The target was the transcriptional coactivator p15 (PC4) C-terminal domain-containing protein from unclassified Elusimicrobiota.

Target sequence: MNSTLVDKVVKNKLEEIWVSALRNNLVDIRIYFYFPNQPEPKPTKKGIWISFKHIPKLIQAFEKLIANPEALVDVELKSDKKSQLRTYSAKYDNKNLVHIRQFYLKAGEFAPGRGIAFPLDVLPRMIEALKKAAPLDGKV

Starting minibinder: QEFGGFGSADDVLAYLEKQAEKRGIKPLDEDLKDTIKDVIYSLSDQASSPEEIREKITELLENVLEVLQQ

This is the structural model for those sequences.
């Protein structure tokens, strides 16, 4: 099984978000961190696998936020009895962050699990990366 | 000690925050700190000795401070 790196999106001076197409019609969206004296960043545990079929809805949510940064966006991409996959905007330390995050049922309530977050100014590059990934559906 | 002389990854982060303040660096956001914490755990797991852990953590913190100071 092979993954195909689709794009690298700069998040900040220390981090990139890598978008990769995986087998079984999944996309890996993951934070990579620059370690000292390393030419390439390494993957972190902060990441998420999503189905290609959710890409259009994800892009649509991101486009809403670009058009209106103050919009309250909270979109459920997928849900079942024990989990929800959501993309949403939220304030964090007076910064408006965009999340793609899995929530898991704990003690009768859904609690945040694995995912990524990034500032709104990263949205145009994330949309570009997701648009590059979309044609690879069924081809990895 | 598994964190190069620090009692925990949180102690490493607290030290990092103090050093950042001394250099005039804006307070680190919680999302970045969470990522650095994961990196600290990875370094601790991969090192073969306490001395190596201390060296790797020291290198990490200095790199973070240098990058953010710019």
């Amino acid at each position: 099984m092979n993954s195909t790196l689709v794009d690298k999106v700069v998040k900040n001076k220390l981090e990139e978000i890598w978008v990769s197409a995986l087998r079984n019609n999944l996309v890996d969206i993951r934070i990579y961190f620059y370690f000292p004296n390393q030419p390439e960043p390494k993957p972190t545990k902060k990441g998420i696998w999503i189905s290609f079929k959710h890409i259009p809805k994800l892009i649509q949510a991101f486009e809403k936020l670009i058009a209106n940064p103050e919009a309250l966006v909270d979109v459920e991409l997928k849900s079942d009895k024990k989990s929800q996959l959501r993309t949403y905007s939220a304030k964090y330390d007076n910064k408006n962050l965009v999340h793609i995050r899995q929530f898991y049922l704990k003690a009768g309530e859904f609690a945040p699990g694995r995912g990524i977050a990034f500032p709104l100014d990263v949205l145009p590059r994330m949309i570009e990366a997701l648009k590059k990934a979309a044609p690879l559906d069924g081809k990895v | 000690q598994e964190f190069g002389g620090f009692g925990s990854a949180d102690d490493v982060l607290a030290y990092l925050e103090k050093q950042a303040e001394k250099r005039g660096i804006k307070p680190l956001d919680e999302d970045l700190k969470d990522t650095i914490k994961d990196v600290i755990y990875s370094l601790s797991d991969q090192a073969s000795s306490p001395e190596e852990i201390r060296e790797k953590i020291t290198e990490l913190l200095e790199n973070v401070l240098e990058v953010l100071q710019q």

All structures and outcomes here were computed, not measured in an assay.

## Trial 1: Ser42Tyr

Binder Ser42, in helix 2, had no stable target contact. With Ser42Tyr, predicted recognition of the target improved, and this became the working design. The tyrosine rested against target Phe35, probably covering an aromatic surface that serine could not reach.

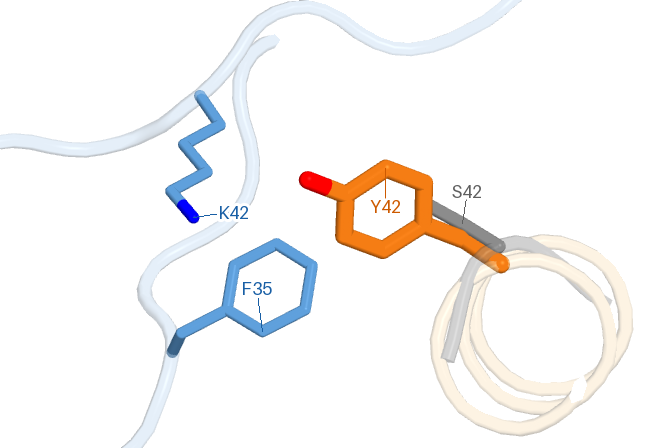
Ser42Tyr, with the old side chain gray, the new one orange, and target Phe35 and Lys42 blue. Each close-up shows one of several predicted models, with close polar atoms joined by dashes; the text goes by what most predictions agree on, which may be fewer bonds.

## Trial 2: Glu30Met/Asp34Gly/Leu60Thr

Binder Glu30 touched target Tyr92 near the like-charged Asp93, Asp34 formed a salt bridge with target Lys46, and Leu60 touched target Phe33. Predicted binding held steady, and the working design stayed. Met30 and Thr60 kept their aromatic partners, but Gly34 gave up the bridge and binder Ile36 left target Phe33. Relief of charge repulsion may have offset these losses.

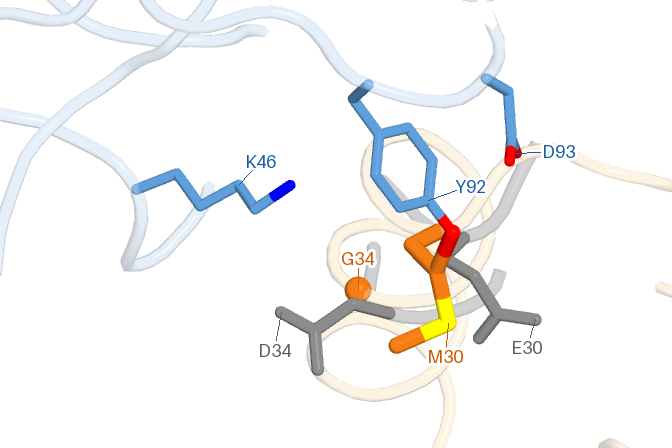
Glu30Met/Asp34Gly with target Lys46, Tyr92 and Asp93.

## Trial 3: Ile36Val/Leu43Phe

In binder helix 2, Ile36 touched target Phe33 and Leu43 touched target Phe35. The modelled variant seemed a far weaker binder and was dropped. No reliable pose emerged, so neither the shorter valine nor the bulkier phenylalanine could be singled out.

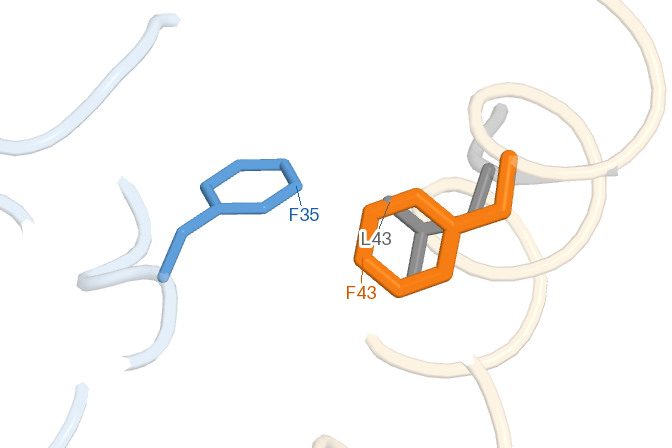
Leu43Phe with target Phe35.

## Trial 4: Leu32Lys/Ile36Val/Asn63Phe

Binder Leu32 lay against target Leu14 and Glu15, Ile36 against target Phe33, and Asn63 against target Pro36. The prediction flagged a large affinity loss, and the changes were discarded. The binder's placement was uncertain. Burying lysine's charge beside a leucine could be costly, though Ile36Val was also shared with trial 3.

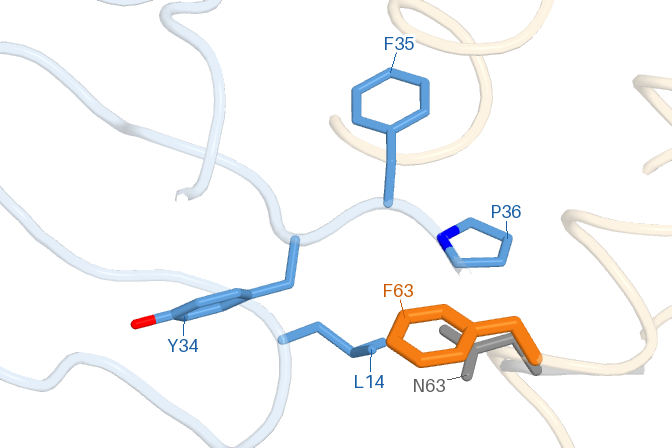
Asn63Phe with target Leu14, Tyr34, Phe35 and Pro36.

## Trial 5: Glu59Lys/Asn63Ala

In binder helix 3, both residues touched target Pro36, and Glu59 hydrogen-bonded to target Asn37. Predicted recognition was far poorer than in the working design, which stayed. No dependable pose resulted, but reversing one charge and shortening the other side chain may have released this target loop.

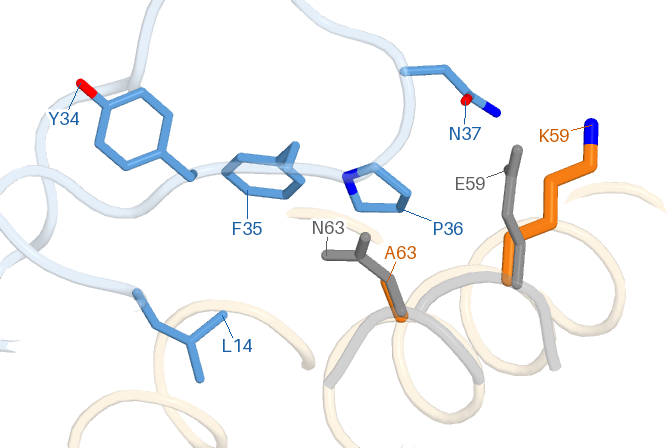
Glu59Lys/Asn63Ala with target Phe35, Pro36 and Asn37.

## Trial 6: Asp31Ser/Asn63His

Binder Asp31 formed salt bridges with target Lys11 and Lys46 and touched target Tyr92, but sat near the target's negative Glu15. Binder Asn63 touched target Pro36. Predicted binding improved greatly, and both changes were kept.

Ser31 hydrogen-bonded to target Lys11 and fitted against target Leu97 and Ala117. His63 hydrogen-bonded to the backbone of target Tyr34 and lay on target Phe35 and Pro36. Binder Asp38 gained a bridge to target Lys46, while binder Asp29, Thr35 and Leu43 each lost an interaction. Reduced repulsion, a better grip on the loop, or both could explain the gain.

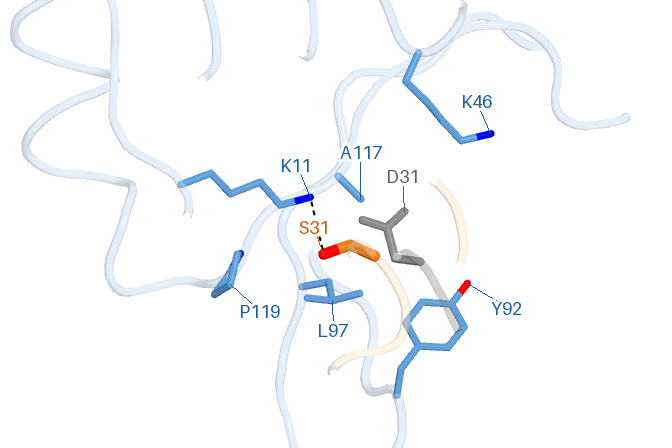
Asp31Ser with target Lys11, Lys46, Leu97 and Ala117.

## Trial 7: Leu32His/His63Glu/Gln70Trp

Binder Leu32 touched target Leu14 and Glu15, His63 held the target's Tyr34–Pro36 loop, and the terminal Gln70 grazed target Lys13. Modelled with the target, the variant seemed much weaker and was set aside. Its pose was unresolved; losing either the nonpolar leucine or the ring at position 63 could have hurt.

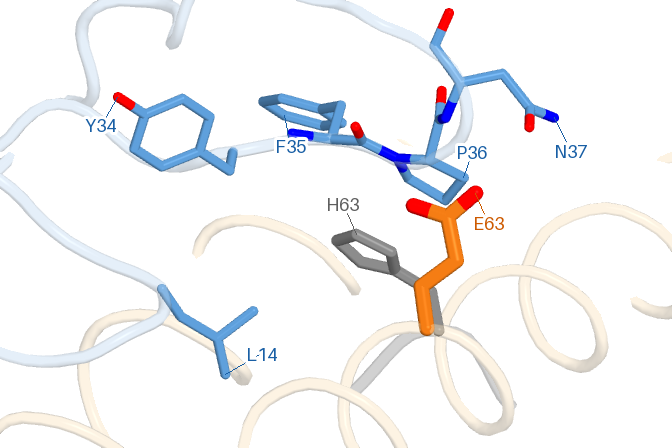
His63Glu, laid onto the earlier pose, with target Tyr34, Phe35 and Pro36.

## Trial 8: Glu17Leu/Asp38Ala/Ser48Lys

Binder Asp38 formed a salt bridge with target Lys46, while Glu17 and Ser48 had no stable target contacts. An affinity gain was predicted, and all three changes joined the working design. Ala38 lay against target Lys46, the other two still lacked partners, and binder Ile36 loosened from target Phe33. The contacts did not explain the gain, though alanine may have stabilized helix 2.

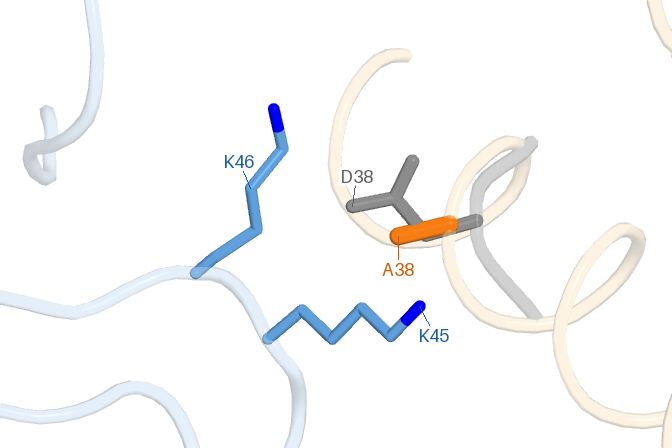
Asp38Ala with target Lys45 and Lys46.

## Trial 9: Lys56Asn/Val64Ile

In binder helix 3, Lys56 had no lasting target contact and Val64 touched target Leu14. Predicted recognition about equalled that of the working design, which stayed. Ile64 also reached target Phe33, and binder Leu43 regained target Phe35, without evident benefit.

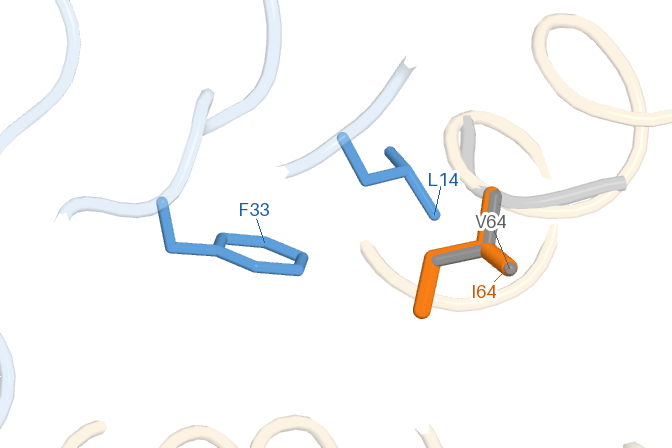
Val64Ile with target Leu14 and Phe33.

## Trial 10: Glu30Arg/Ser31Gly

Binder Glu30 touched target Tyr92, while Ser31 hydrogen-bonded to target Lys11 and touched target Ala117. Predicted binding worsened, and the pair was dropped. Arg30 kept the tyrosine contact, but Gly31 lost the hydrogen bond, and binder Asp34 and Ala38 lost their respective bridge and packing with target Lys46. Flexible glycine may have loosened this end of helix 2.

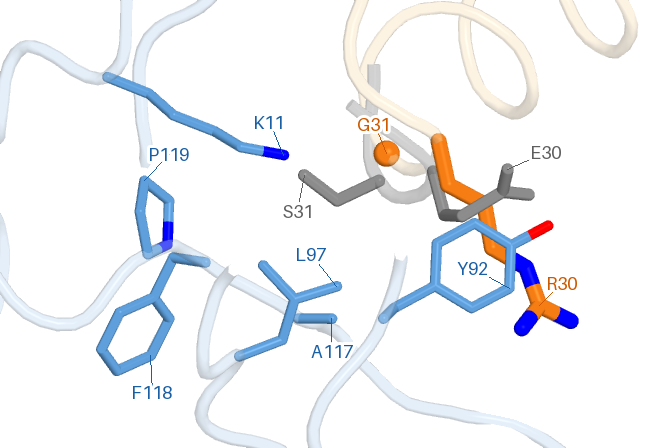
Glu30Arg/Ser31Gly with target Lys11, Tyr92 and Ala117.

## Trial 11: Tyr42Glu/His63Ala

Binder Tyr42 and His63 both touched target Phe35, with His63 also holding its two neighbours. The modelled variant seemed a far weaker binder and was rejected. Glu42 only skimmed the target, and Ala63 retained just target Pro36. Losing both rings and the backbone hydrogen bond was the likely cause.

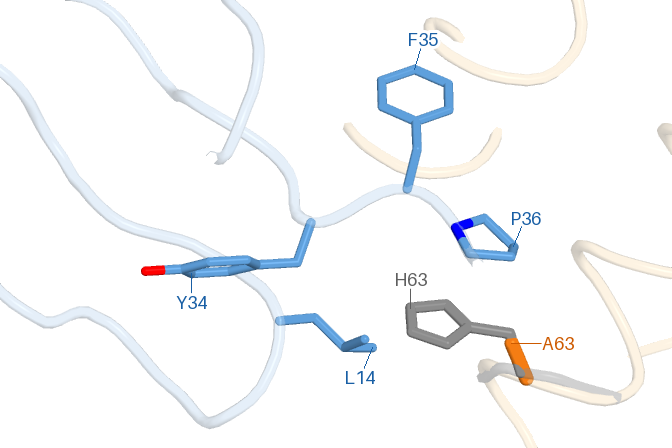
His63Ala with target Tyr34, Phe35 and Pro36.

## Trial 12: Ser31Gly/His63Asp

Binder Ser31 hydrogen-bonded to target Lys11, and His63 to the backbone of target Tyr34. The prediction flagged a large affinity loss, so neither change was kept. No trustworthy pose emerged, perhaps because two separate anchors were altered together.

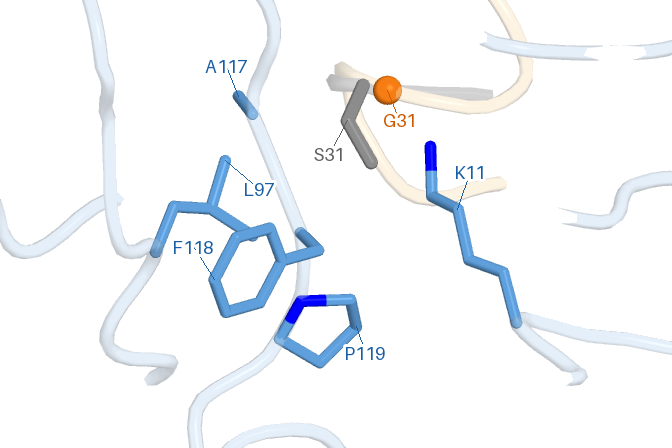
Ser31Gly, laid onto the earlier pose, with target Lys11 and Ala117.

## Trial 13: Tyr15Glu/Glu30Leu/Val64Ile

Binder Tyr15 had no stable target contact, Glu30 touched target Tyr92, and Val64 touched target Leu14. Predicted recognition was poorer, and the working design stayed. Leu30 added target Leu97 and Ile64 added target Phe33, so contacts did not explain the decline. Since Val64Ile had been tolerated earlier, one possibility was that Tyr15Glu disturbed the binder's own fold.

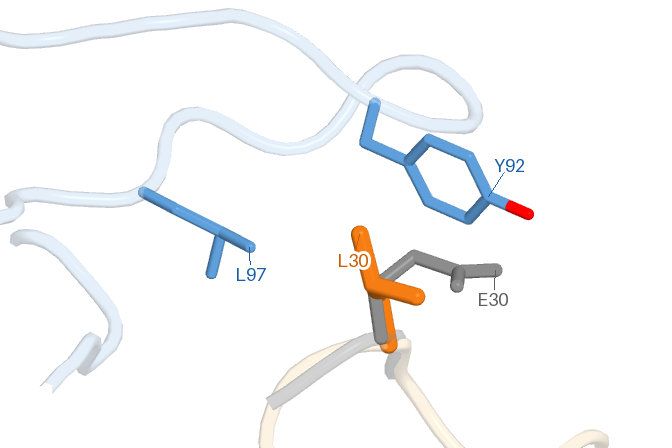
Glu30Leu with target Tyr92 and Leu97.

## Trial 14: Thr35Lys

Binder Thr35, in helix 2, hydrogen-bonded to target Glu15 and nestled against target Ile31 and Phe33. Predicted binding worsened sharply, and threonine stayed. The variant had no reliable pose. Although lysine can pair with glutamate, it was probably too long and charged for this partly nonpolar site.

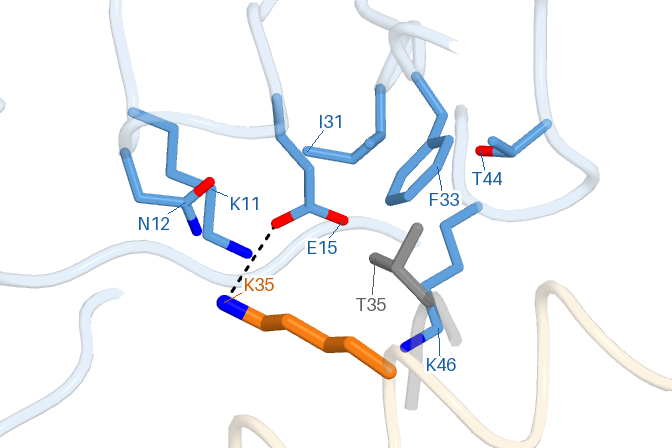
Thr35Lys with target Glu15, Ile31, Phe33 and Lys46.

## Trial 15: Val39Leu/Leu68Phe

Binder Val39 touched target Phe33 and Phe35, and Leu68 touched target Leu14. In the modelled complex the variant seemed much weaker, and it was discarded. Leu39 kept both partners and Phe68 added target Asn12 and Lys13, but binder Tyr42 left target Phe35 and binder Glu59 lost its bond to target Asn37. Extra bulk may have displaced these contacts.

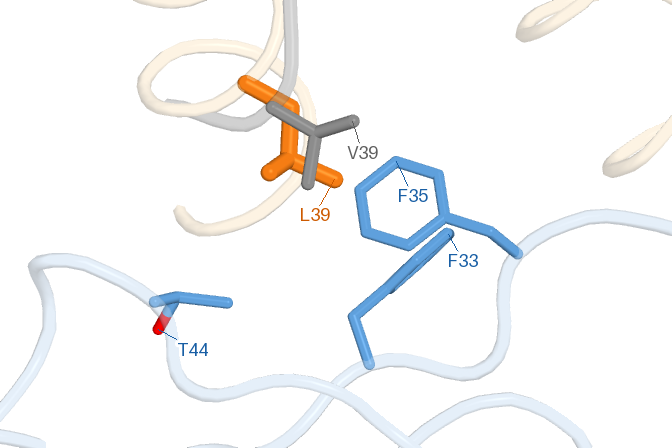
Val39Leu with target Phe33, Phe35 and Thr44.

## Trial 16: Asp34Ser

Binder Asp34 formed a salt bridge with target Lys46. Predicted affinity was essentially unchanged, and aspartate stayed. Ser34 touched and hydrogen-bonded to the same lysine, suggesting that the charge was dispensable.

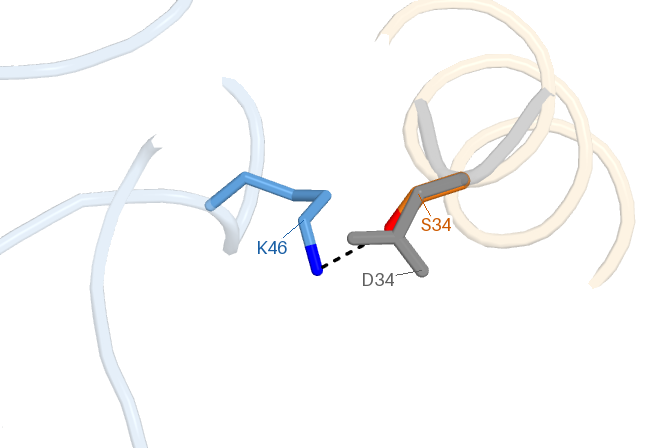
Asp34Ser with target Lys46.

## Trial 17: Glu21Lys/Glu66Lys

Binder Glu21 and Glu66, in helices 1 and 3, had no lasting target contacts. Predicted recognition roughly matched the working design, which was retained. Neither lysine engaged the target, probably explaining the tolerance.

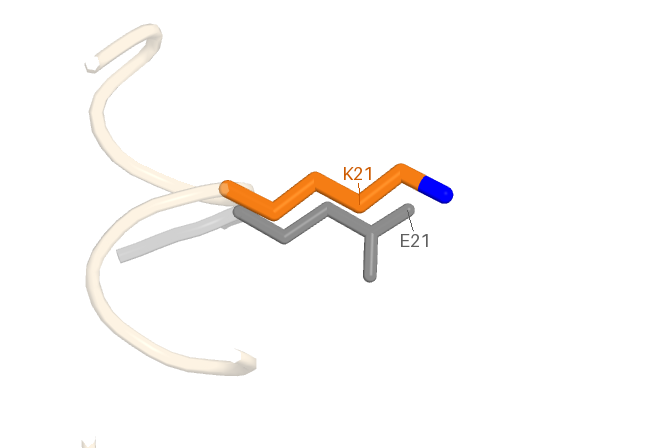
Glu21Lys, with no target residue close enough to draw.

## Trial 18: Val39Met/His63Gln

Binder Val39 touched target Phe33 and Phe35, while His63 held the target's Tyr34–Pro36 loop. Computed binding worsened greatly, and both changes were dropped. The pose was uncertain. Methionine may have crowded the phenylalanines, while glutamine, though able to hydrogen-bond, lacked histidine's ring.

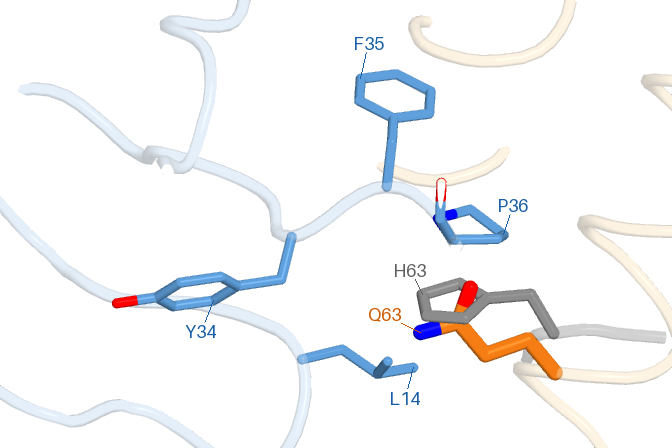
His63Gln with target Tyr34, Phe35 and Pro36.

## Trial 19: Leu32Ile/Ile36Val/Val39Ala

Binder Leu32 touched target Leu14 and Glu15, Ile36 grazed target Phe33, and Val39 touched target Phe33 and Phe35. The modelled variant seemed far weaker and was not kept. It had no dependable pose; even these conservative changes may together have left gaps in the nonpolar face.

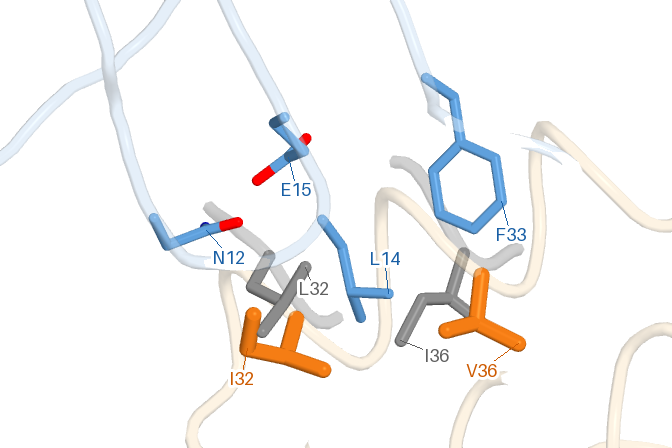
Leu32Ile/Ile36Val with target Leu14, Glu15 and Phe33.

## The final design and what the target wants

The best design came from trial 8 and carried Glu17Leu/Asp31Ser/Asp38Ala/Ser42Tyr/Ser48Lys/Asn63His. It was predicted to bind far better than the start, with a confidently modelled interface.

Final sequence: QEFGGFGSADDVLAYLLKQAEKRGIKPLDESLKDTIKAVIYYLSDQAKSPEEIREKITELLEHVLEVLQQ

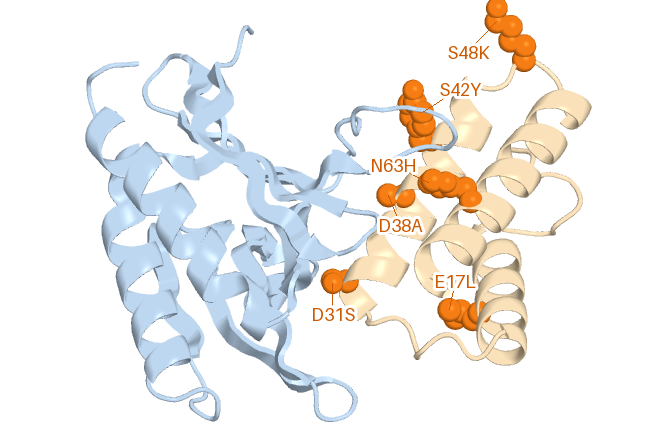
The final complex, with the target pale blue, the binder pale orange, and side chains differing from the start as orange spheres.

The predictions favored a closely fitted nonpolar face on binder helices 2 and 3. Binder Leu32, Val64, Val67 and Leu68 covered target Leu14, while binder Val39 and Leu60 covered target Phe33. An aromatic Tyr42 against target Phe35 was the only gain traced to a single change.

Around that face, they favored compact polar side chains: binder Ser31 for target Lys11, Thr35 for target Glu15, and His63 for the backbone of target Tyr34, although Ser31 and His63 were never tested alone. Salt bridges from binder positions 31, 34 and 38 appeared dispensable.

They disfavored lysine at binder position 35, and every combination that replaced Leu32, Ile36, Val39 or His63 or put glycine at 31. Adding nonpolar contacts was not in itself enough to improve predicted binding.